# Designing a minibinder against phosphoglycolate phosphatase

The target is a bacterial phosphoglycolate phosphatase, an enzyme that removes the phosphate group from phosphoglycolate; the chain used here may be one domain of it. The binder is a minibinder of 68 residues.

Target sequence: MRFEGVIFDLDGTLADTLEDLADSMNRVLALQGFPVHSYDAYRYFIGKGIKNLVAETLPPDKRSKEYVARSYELIIADYCKNYLVKTRLYDGIADLVNRLRGHGVKLAVFSNKPDDLTKRIVEALMGTESFEMVLGAQAGMPVKPDPVGALLISTHLGIAPGNILYLGDTDIDMMTANNAGMFAVGALWGFRTKDELLANGARAVIGHPLEMLQIMGI

Starting binder sequence: MEDIDELLEKFDLKAVLEAIISEMKNPKAREIYREVFEKLKTPEAKEEFLRVLYKYYLRKKENGDYYQ

Modelled complex:
């Protein structure tokens, strides 16, 4: 078996988190009297971390350090209470994870979402014991597309990067996988288009989680 | 920076790491890369890490990017 490990992104890959995150951010915007955004717009705001989400969704003239810091505190407080209202695993993900574990493939989660929220969501939806490592954004650690987090996971799994498949749904994930020397697979059920994924280095794209078994030859 | 194969033949692995990360603007990123390097158990794993890091950082430097 060529691939001994799989890294999954969380948002738009394992779990459909779009509406809960958008609803939390829109409540924060509305509380401050600022324009809200459509769910479709949030497909492009999500993926670079919650601090970036705040900065991009605030009105251009309301992006001072003070507005960003305050809005960040507000969305964290809201989202910590509301992260499981609409959030569900994508169809086929639970089956895929079970099948990969059954073949002895080591699994990890890597997200630009804050580490404690990443762990909470994975625990609630699947249990963190389904994965060898669950890693979200940590203070001082560079976020995707910096490969350091993916390389840390590679070290933890004991698997060379070239033997790791990286499944994600955004351009940031494809760049991260390539920066880490891993095999980039684009998830078409998530936030971004096939063209965006291929343009940013996807080595393959799949329309359903179980199609990954064919890529892995299992 | 010079060819990574040449650096790895001429210098110990820690010195190669320091050469690569010395040009990074973010001091916390440098510290984290050192931590990852120290956690790797074998010279072979350290060398693979350095090759991946060198390739990535050289591309970012050519494009004028810095890391956050």

The site on the target combines helices and loops. One helix contributes P147, V148, L151, L152 and T155, and further along the chain I172, M175, N178, N179 and A180 form a second helical patch. Loops supply K48, the stretch from A139 to P142, P145, D146, A160 to G162, and G181. Much of this surface is greasy, with a few polar points such as D146, T155 and N179.

The binder meets it mainly with helix 3 and helix 4. In the starting model, I32, V36 and F49 cover the hydrophobic helix, while Y33 and R59 form H-bonds to D146 and N179.

Every structure and every statement about binding here comes from computation, not from experiment. Each variant below is compared with the reference, meaning the best design so far, and replaces it only where the text says so.

## The end of helix 4 and the loop after helix 3

The first substitution is R59Q, in helix 4. Provided R59Q is present, the binder's hold on the target is predicted to stay about the same, and the reference is unchanged. R59 forms an H-bond to the target's N179; Q59 scarcely reaches it. Glutamine is shorter and uncharged, and the model seems to pay little for the lost contact.

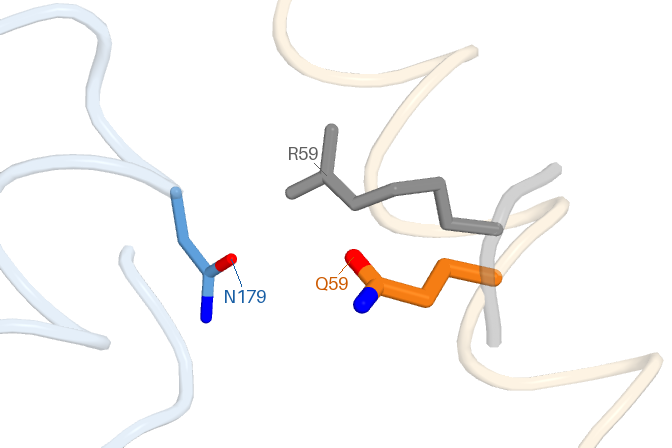
Close-up of R59Q near the target's N179, with the old side chain in gray, the new one in orange and the target residue in blue. Each close-up shows one of several predicted models, with close polar atoms joined by dashes; a bond that most other predictions lack is treated as absent in the text.

Next comes L40Q, in the loop that follows helix 3. The binder is altered by L40Q, and its predicted grip on the target is thereby tightened, so this variant becomes the reference. L40 packs against the target's T155, whereas Q40 forms an H-bond to it. A polar side chain probably suits threonine's hydroxyl better than a greasy one. Contacts also appear in the binder's tail, from Y66 to M175 and from Y67 to P145 and M175, so the H-bond may not be the whole story.

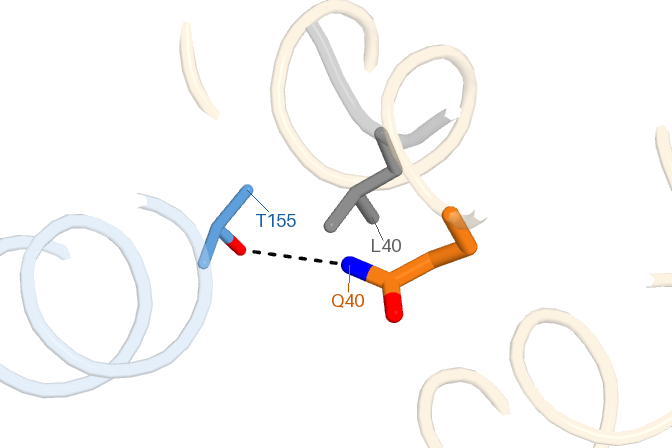
Close-up of L40Q beside the target's T155.

## The C-terminal tail

Y66F changes a tyrosine in the tail to phenylalanine, removing only its hydroxyl. Introducing Y66F is predicted to leave binding to the target essentially intact, and the reference stays. Y66 rests against the target's M175, while F66 makes no lasting contact. That contact seems to contribute little to the prediction.

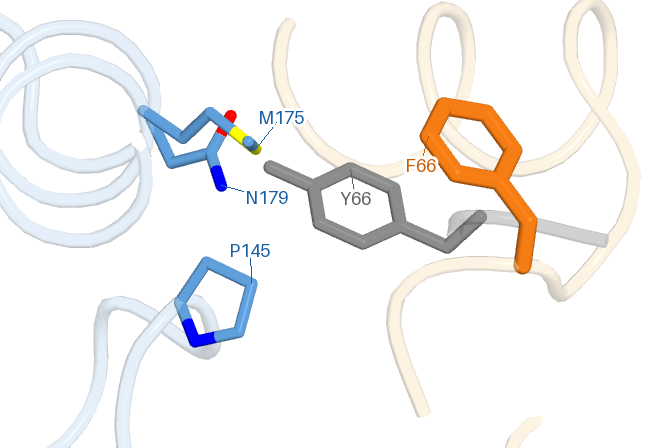
Close-up of Y66F, with the target's P145, M175 and N179.

Y67I acts on the neighboring residue, exchanging an aromatic ring for a smaller aliphatic chain. For the Y67I variant, the predicted binding affinity holds steady, and it is not carried forward. In the reference, Y67 packs against P145, I172 and M175 of the target. I67 keeps none of these contacts, and Y66 loses M175 as well. The model appears to tolerate a loosely attached tail.

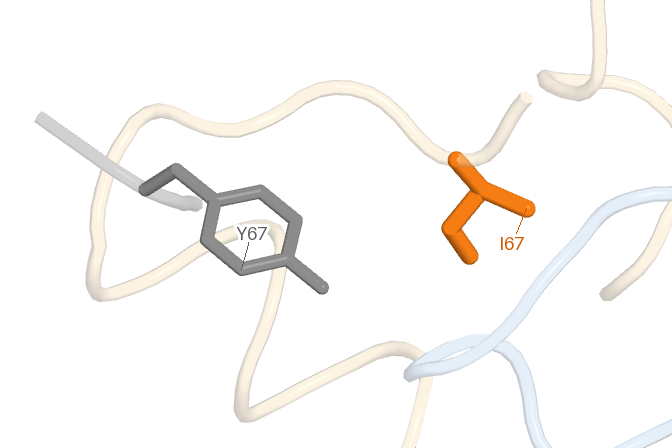
Close-up of Y67I, with the old binder laid onto the new pose and no target residue near enough to be drawn.

## The middle of helix 3 and the tyrosine on helix 4

V36D places a negative charge in the middle of helix 3. Provided V36D is present, the binder's hold on the target is predicted to loosen severely, and the reference stands. V36 packs against the target's L152, but with D36 the model no longer settles on a pose that can be trusted. A charged side chain is probably costly to bury against leucine.

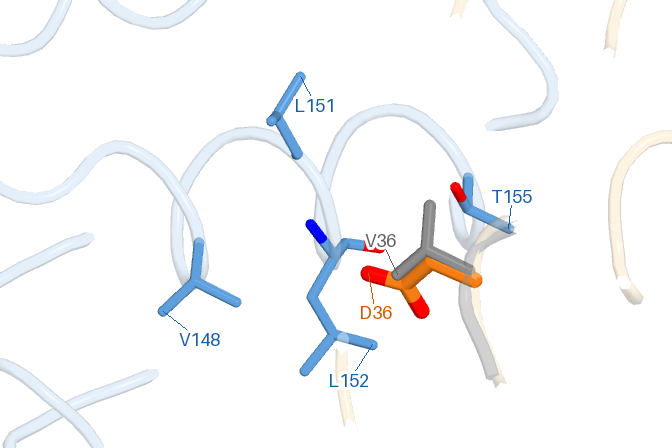
Close-up of V36D, laid onto the earlier design's pose, with the target's V148, L151, L152 and T155.

In helix 4, Y56N swaps a large aromatic side chain for a small polar one. The binder is altered by Y56N, and its predicted grip on the target is thereby loosened, so the reference remains. Y56 forms an H-bond to the target's D146 and packs on D146, P147 and N179. N56 still touches P147 and gains an H-bond to the backbone of N179, but the link to D146 is gone. Y33's H-bond to the backbone of V148 and the tail's contacts with M175 disappear too. Asparagine is likely too small to replace the tyrosine's span.

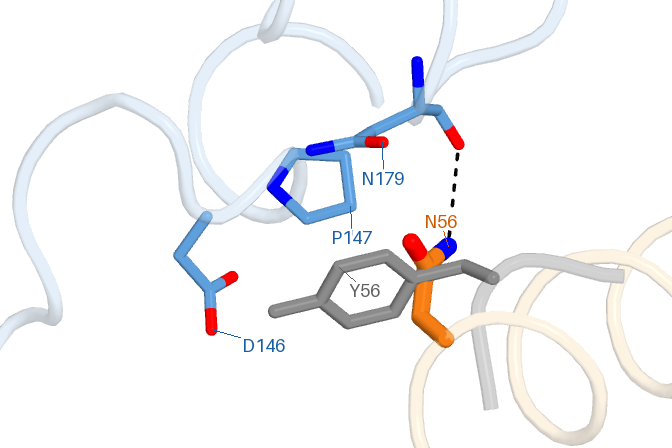
Close-up of Y56N, with the target's D146, P147 and N179.

## The tail, R59 and V36 again

Y66P returns to the tail with a rigid, non-aromatic residue. Introducing Y66P is predicted to leave binding to the target about as it was, and the reference is kept. Like F66, P66 has no lasting contact with the target, whereas Y66 packs against M175. The result again suggests that this position matters little.

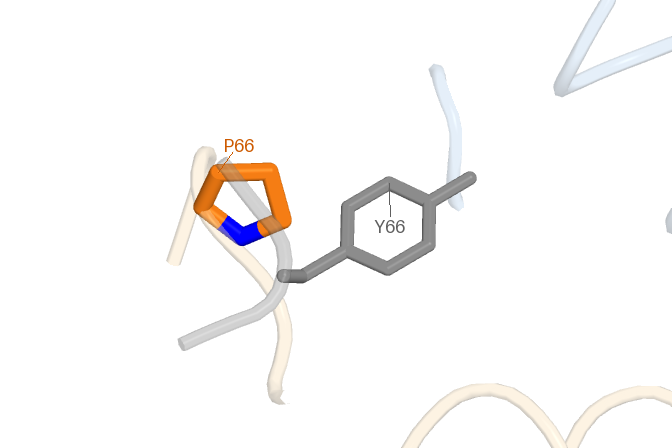
Close-up of Y66P, with the old binder laid onto the new pose and no target residue near enough to be drawn.

R59K keeps the positive charge at the end of helix 4. For the R59K variant, the predicted binding affinity holds steady, and the substitution is not adopted. K59 preserves the H-bond to the target's N179, although Y67 loses its contact with M175. Since Q59 is also tolerated without that H-bond, the position appears forgiving.

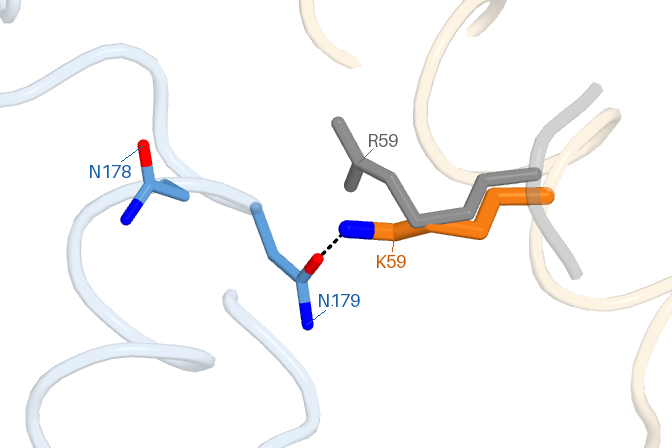
Close-up of R59K, with the target's N178 and N179.

V36R tests the opposite charge, on a much longer side chain. Provided V36R is present, the binder's hold on the target is predicted to loosen severely, and the reference is retained. The packing of V36 on the target's L152 has no dependable replacement, because the modelled complex is again uncertain. As with D36, a charge seems poorly suited to this greasy surface.

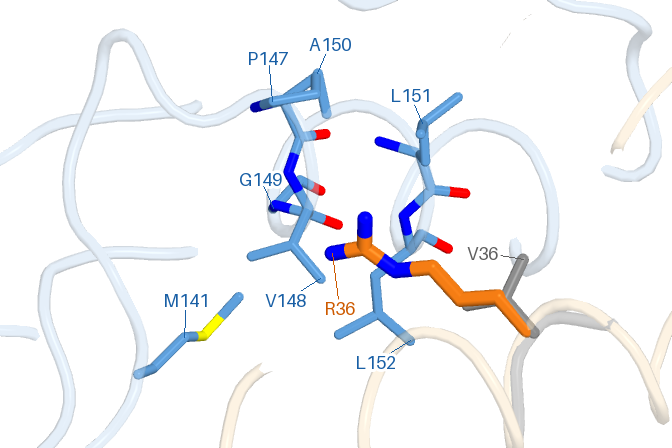
Close-up of V36R, laid onto the earlier design's pose, with the target's M141, P147, V148, G149, A150, L151 and L152.

## The start of helix 3

I32L exchanges two hydrophobic side chains of equal size but different branching. The binder is altered by I32L, and its predicted grip on the target is thereby greatly tightened, making this variant the new reference. Both I32 and L32 pack against the target's M141 and V148, and the tail even loses its contacts with M175. The contacts do not explain the gain; a better fit from leucine's shape is only a possibility.

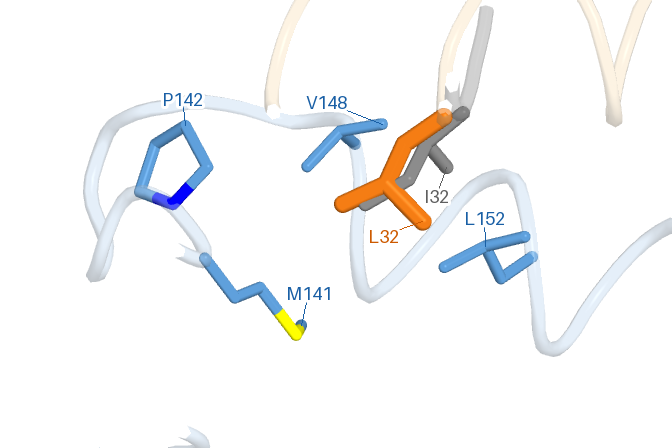
Close-up of I32L, with the target's M141, P142, V148 and L152.

A29M puts a long, flexible side chain where a very small one sits. Introducing A29M is predicted to lower binding to the target sharply, so the reference stays. Both A29 and M29 touch the target's P142. Around M29, however, N26 loses its H-bond to the backbone of G140, K28 loses its packing on G140, and Y33 loses its H-bond to the backbone of V148. The added bulk may push this part of the binder out of place.

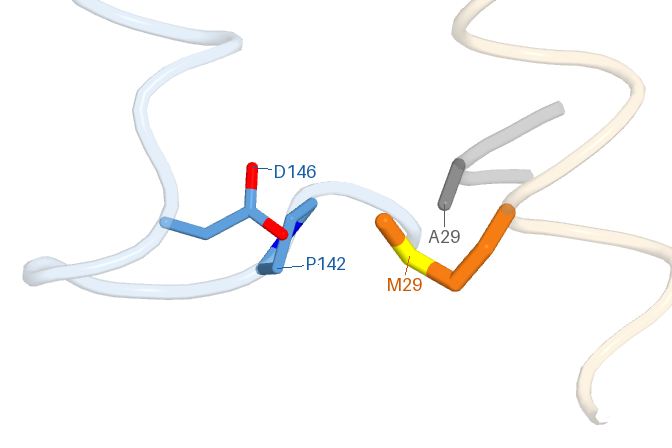
Close-up of A29M, with the target's P142 and D146.

K28A trims a long, charged side chain down to a methyl group. For the K28A variant, the predicted binding affinity declines, and the reference is unchanged. A28 still packs against the target's G140, as K28 does, but N26's H-bond to the backbone of G140 and V36's contact with L151 are lost. The shorter side chain may support this edge of the interface less well.

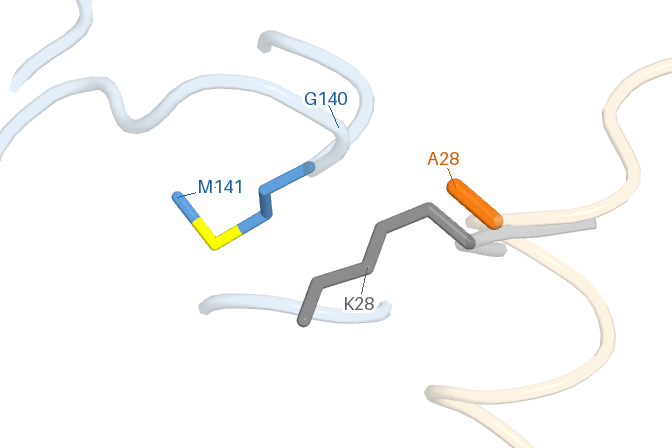
Close-up of K28A, with the target's G140 and M141.

## The two tyrosines near D146

Y56N is now tried again, this time in the reference that carries L32. Provided Y56N is present, the binder's hold on the target is predicted to loosen severely, and the reference stands. Y56 contacts D146, P147 and N179 of the target, with an H-bond to D146. N56 keeps only N179, through packing and an H-bond to its backbone. As before, the smaller side chain probably cannot cover the same surface.

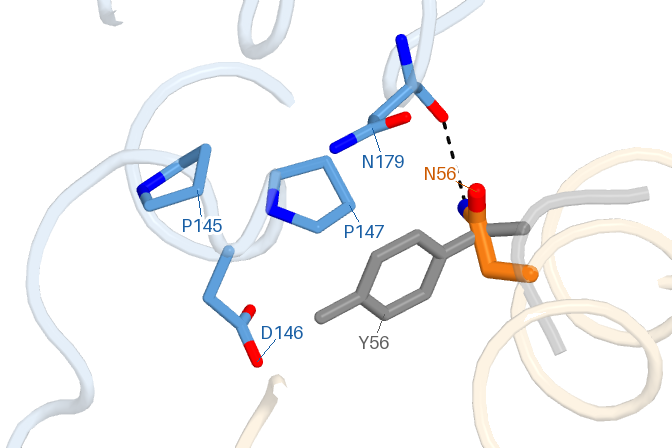
Close-up of Y56N in the L32 background, with the target's P145, D146, P147 and N179.

Y33L, in helix 3, removes both an aromatic ring and its hydroxyl. The binder is altered by Y33L, and its predicted grip on the target is thereby greatly loosened, so the reference remains. Y33 forms H-bonds to the target's D146 and to the backbone of V148, and packs on V148. With L33, the model yields no trustworthy pose. Leucine's side chain cannot form H-bonds, which may account for much of the loss.

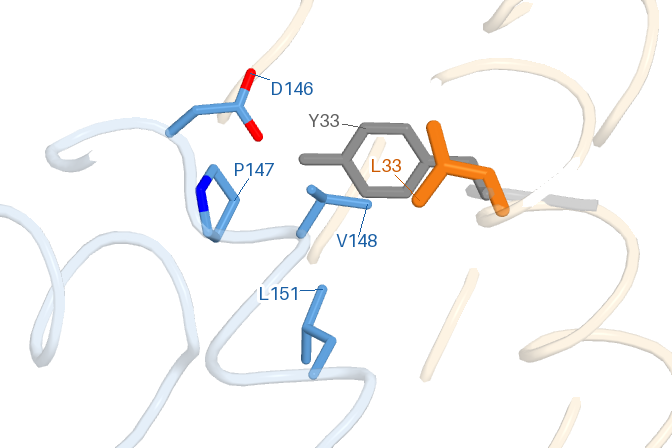
Close-up of Y33L, with the target's D146, P147, V148 and L151.

## V52, E35 and L32

V52M lengthens a hydrophobic side chain in helix 4. Introducing V52M is predicted to leave binding to the target roughly intact, and it is not carried forward. M52 packs on the target's L151 and A180, just as V52 does, while Q40 loses its H-bond to T155. Methionine seems compatible with the greasy surroundings but brings no new contact.

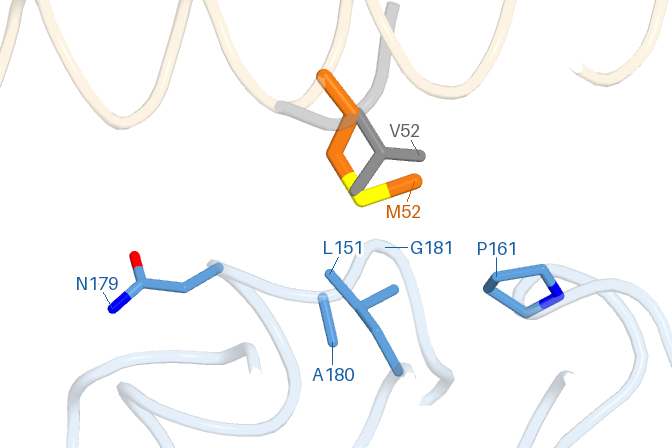
Close-up of V52M, with the target's L151, P161, N179, A180 and G181.

E35A removes a charged side chain from helix 3. For the E35A variant, the predicted binding affinity holds steady, and the reference is kept. E35 packs against the target's L152, and A35 makes no lasting contact. A glutamate beside a leucine probably offers little that the model would miss.

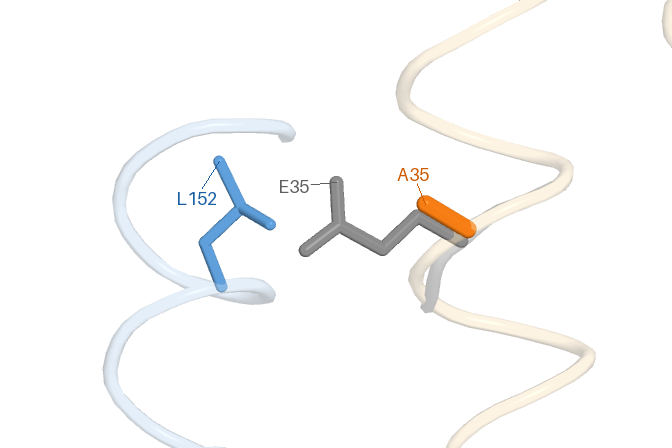
Close-up of E35A beside the target's L152.

L32F replaces leucine with a larger aromatic side chain. Provided L32F is present, the binder's hold on the target is predicted to loosen, so L32 stays in the reference. F32 touches more of the target than L32 does, adding P142 and L152 to M141 and V148. Yet the H-bonds from N26 to the backbone of G140 and from Y33 to the backbone of V148 are lost. The ring may be too bulky for its neighbors to keep their places.

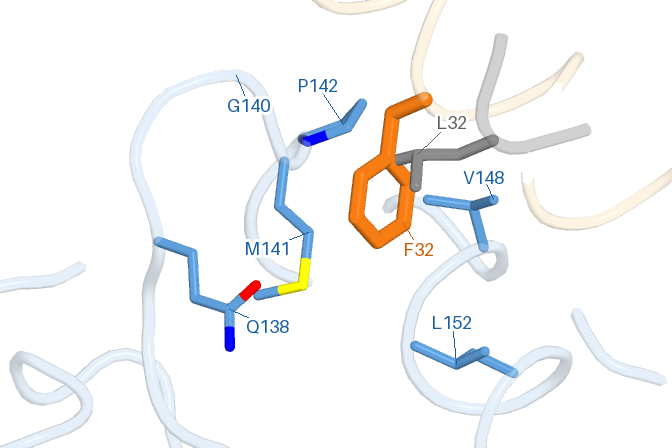
Close-up of L32F, with the target's Q138, G140, M141, P142, V148 and L152.

V52I adds a single methyl group to the valine in helix 4. The binder is altered by V52I, and its predicted grip on the target is thereby tightened, so this variant becomes the reference. I52 keeps the packing on the target's L151 and A180 and adds P161. The modest extra bulk probably fills this hydrophobic spot better.

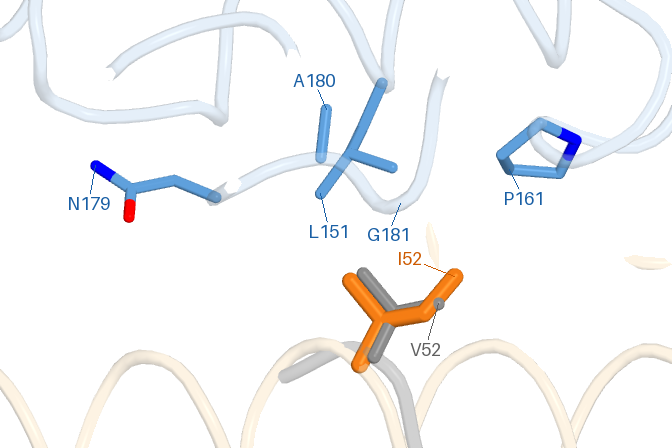
Close-up of V52I, with the target's L151, P161, N179, A180 and G181.

## The best design and what the target wants

The overall best design is this last variant, combining L40Q, I32L and V52I. Its binding is predicted to be far stronger than that of the starting design.

Final binder sequence: MEDIDELLEKFDLKAVLEAIISEMKNPKARELYREVFEKQKTPEAKEEFLRILYKYYLRKKENGDYYQ

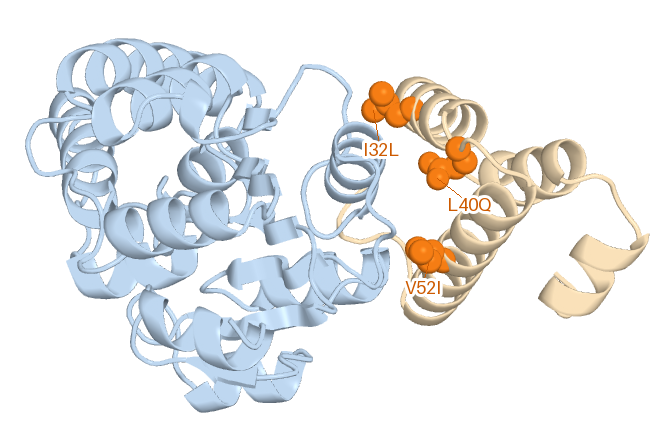
The whole final complex, with the target in pale blue, the binder in pale orange and the side chains that differ from the start shown as orange spheres.

The predictions favor a binder whose helix 3 presents a closely fitted hydrophobic face. Position 32 does best with leucine, ahead of isoleucine and phenylalanine, against M141 and V148. Position 36 wants a hydrophobic side chain facing L151 and L152: valine serves, while either charge is heavily penalized. At position 29, beside P142, alanine is strongly preferred to methionine. Lysine at 28 is favored over alanine, though the contacts only partly show why.

Around D146, tyrosines at 33 and 56 combine aromatic surface with H-bonds, and the replacements tried at either position weaken the prediction. In helix 4, position 52 suits isoleucine, which reaches L151, P161 and A180; methionine merely matches valine. At 40, a polar glutamine facing T155 is favored over leucine, although the tail contacts that arrived with it leave its exact share uncertain.

Positions 35, 59, 66 and 67 tolerate the changes tried, so they are reasonable places to adjust other properties. What the predictions advise against is charge facing the leucines, extra bulk at the start of helix 3, and the loss of either tyrosine near D146. More contacts alone are a poor guide: F32 gains them and is still predicted to bind less well.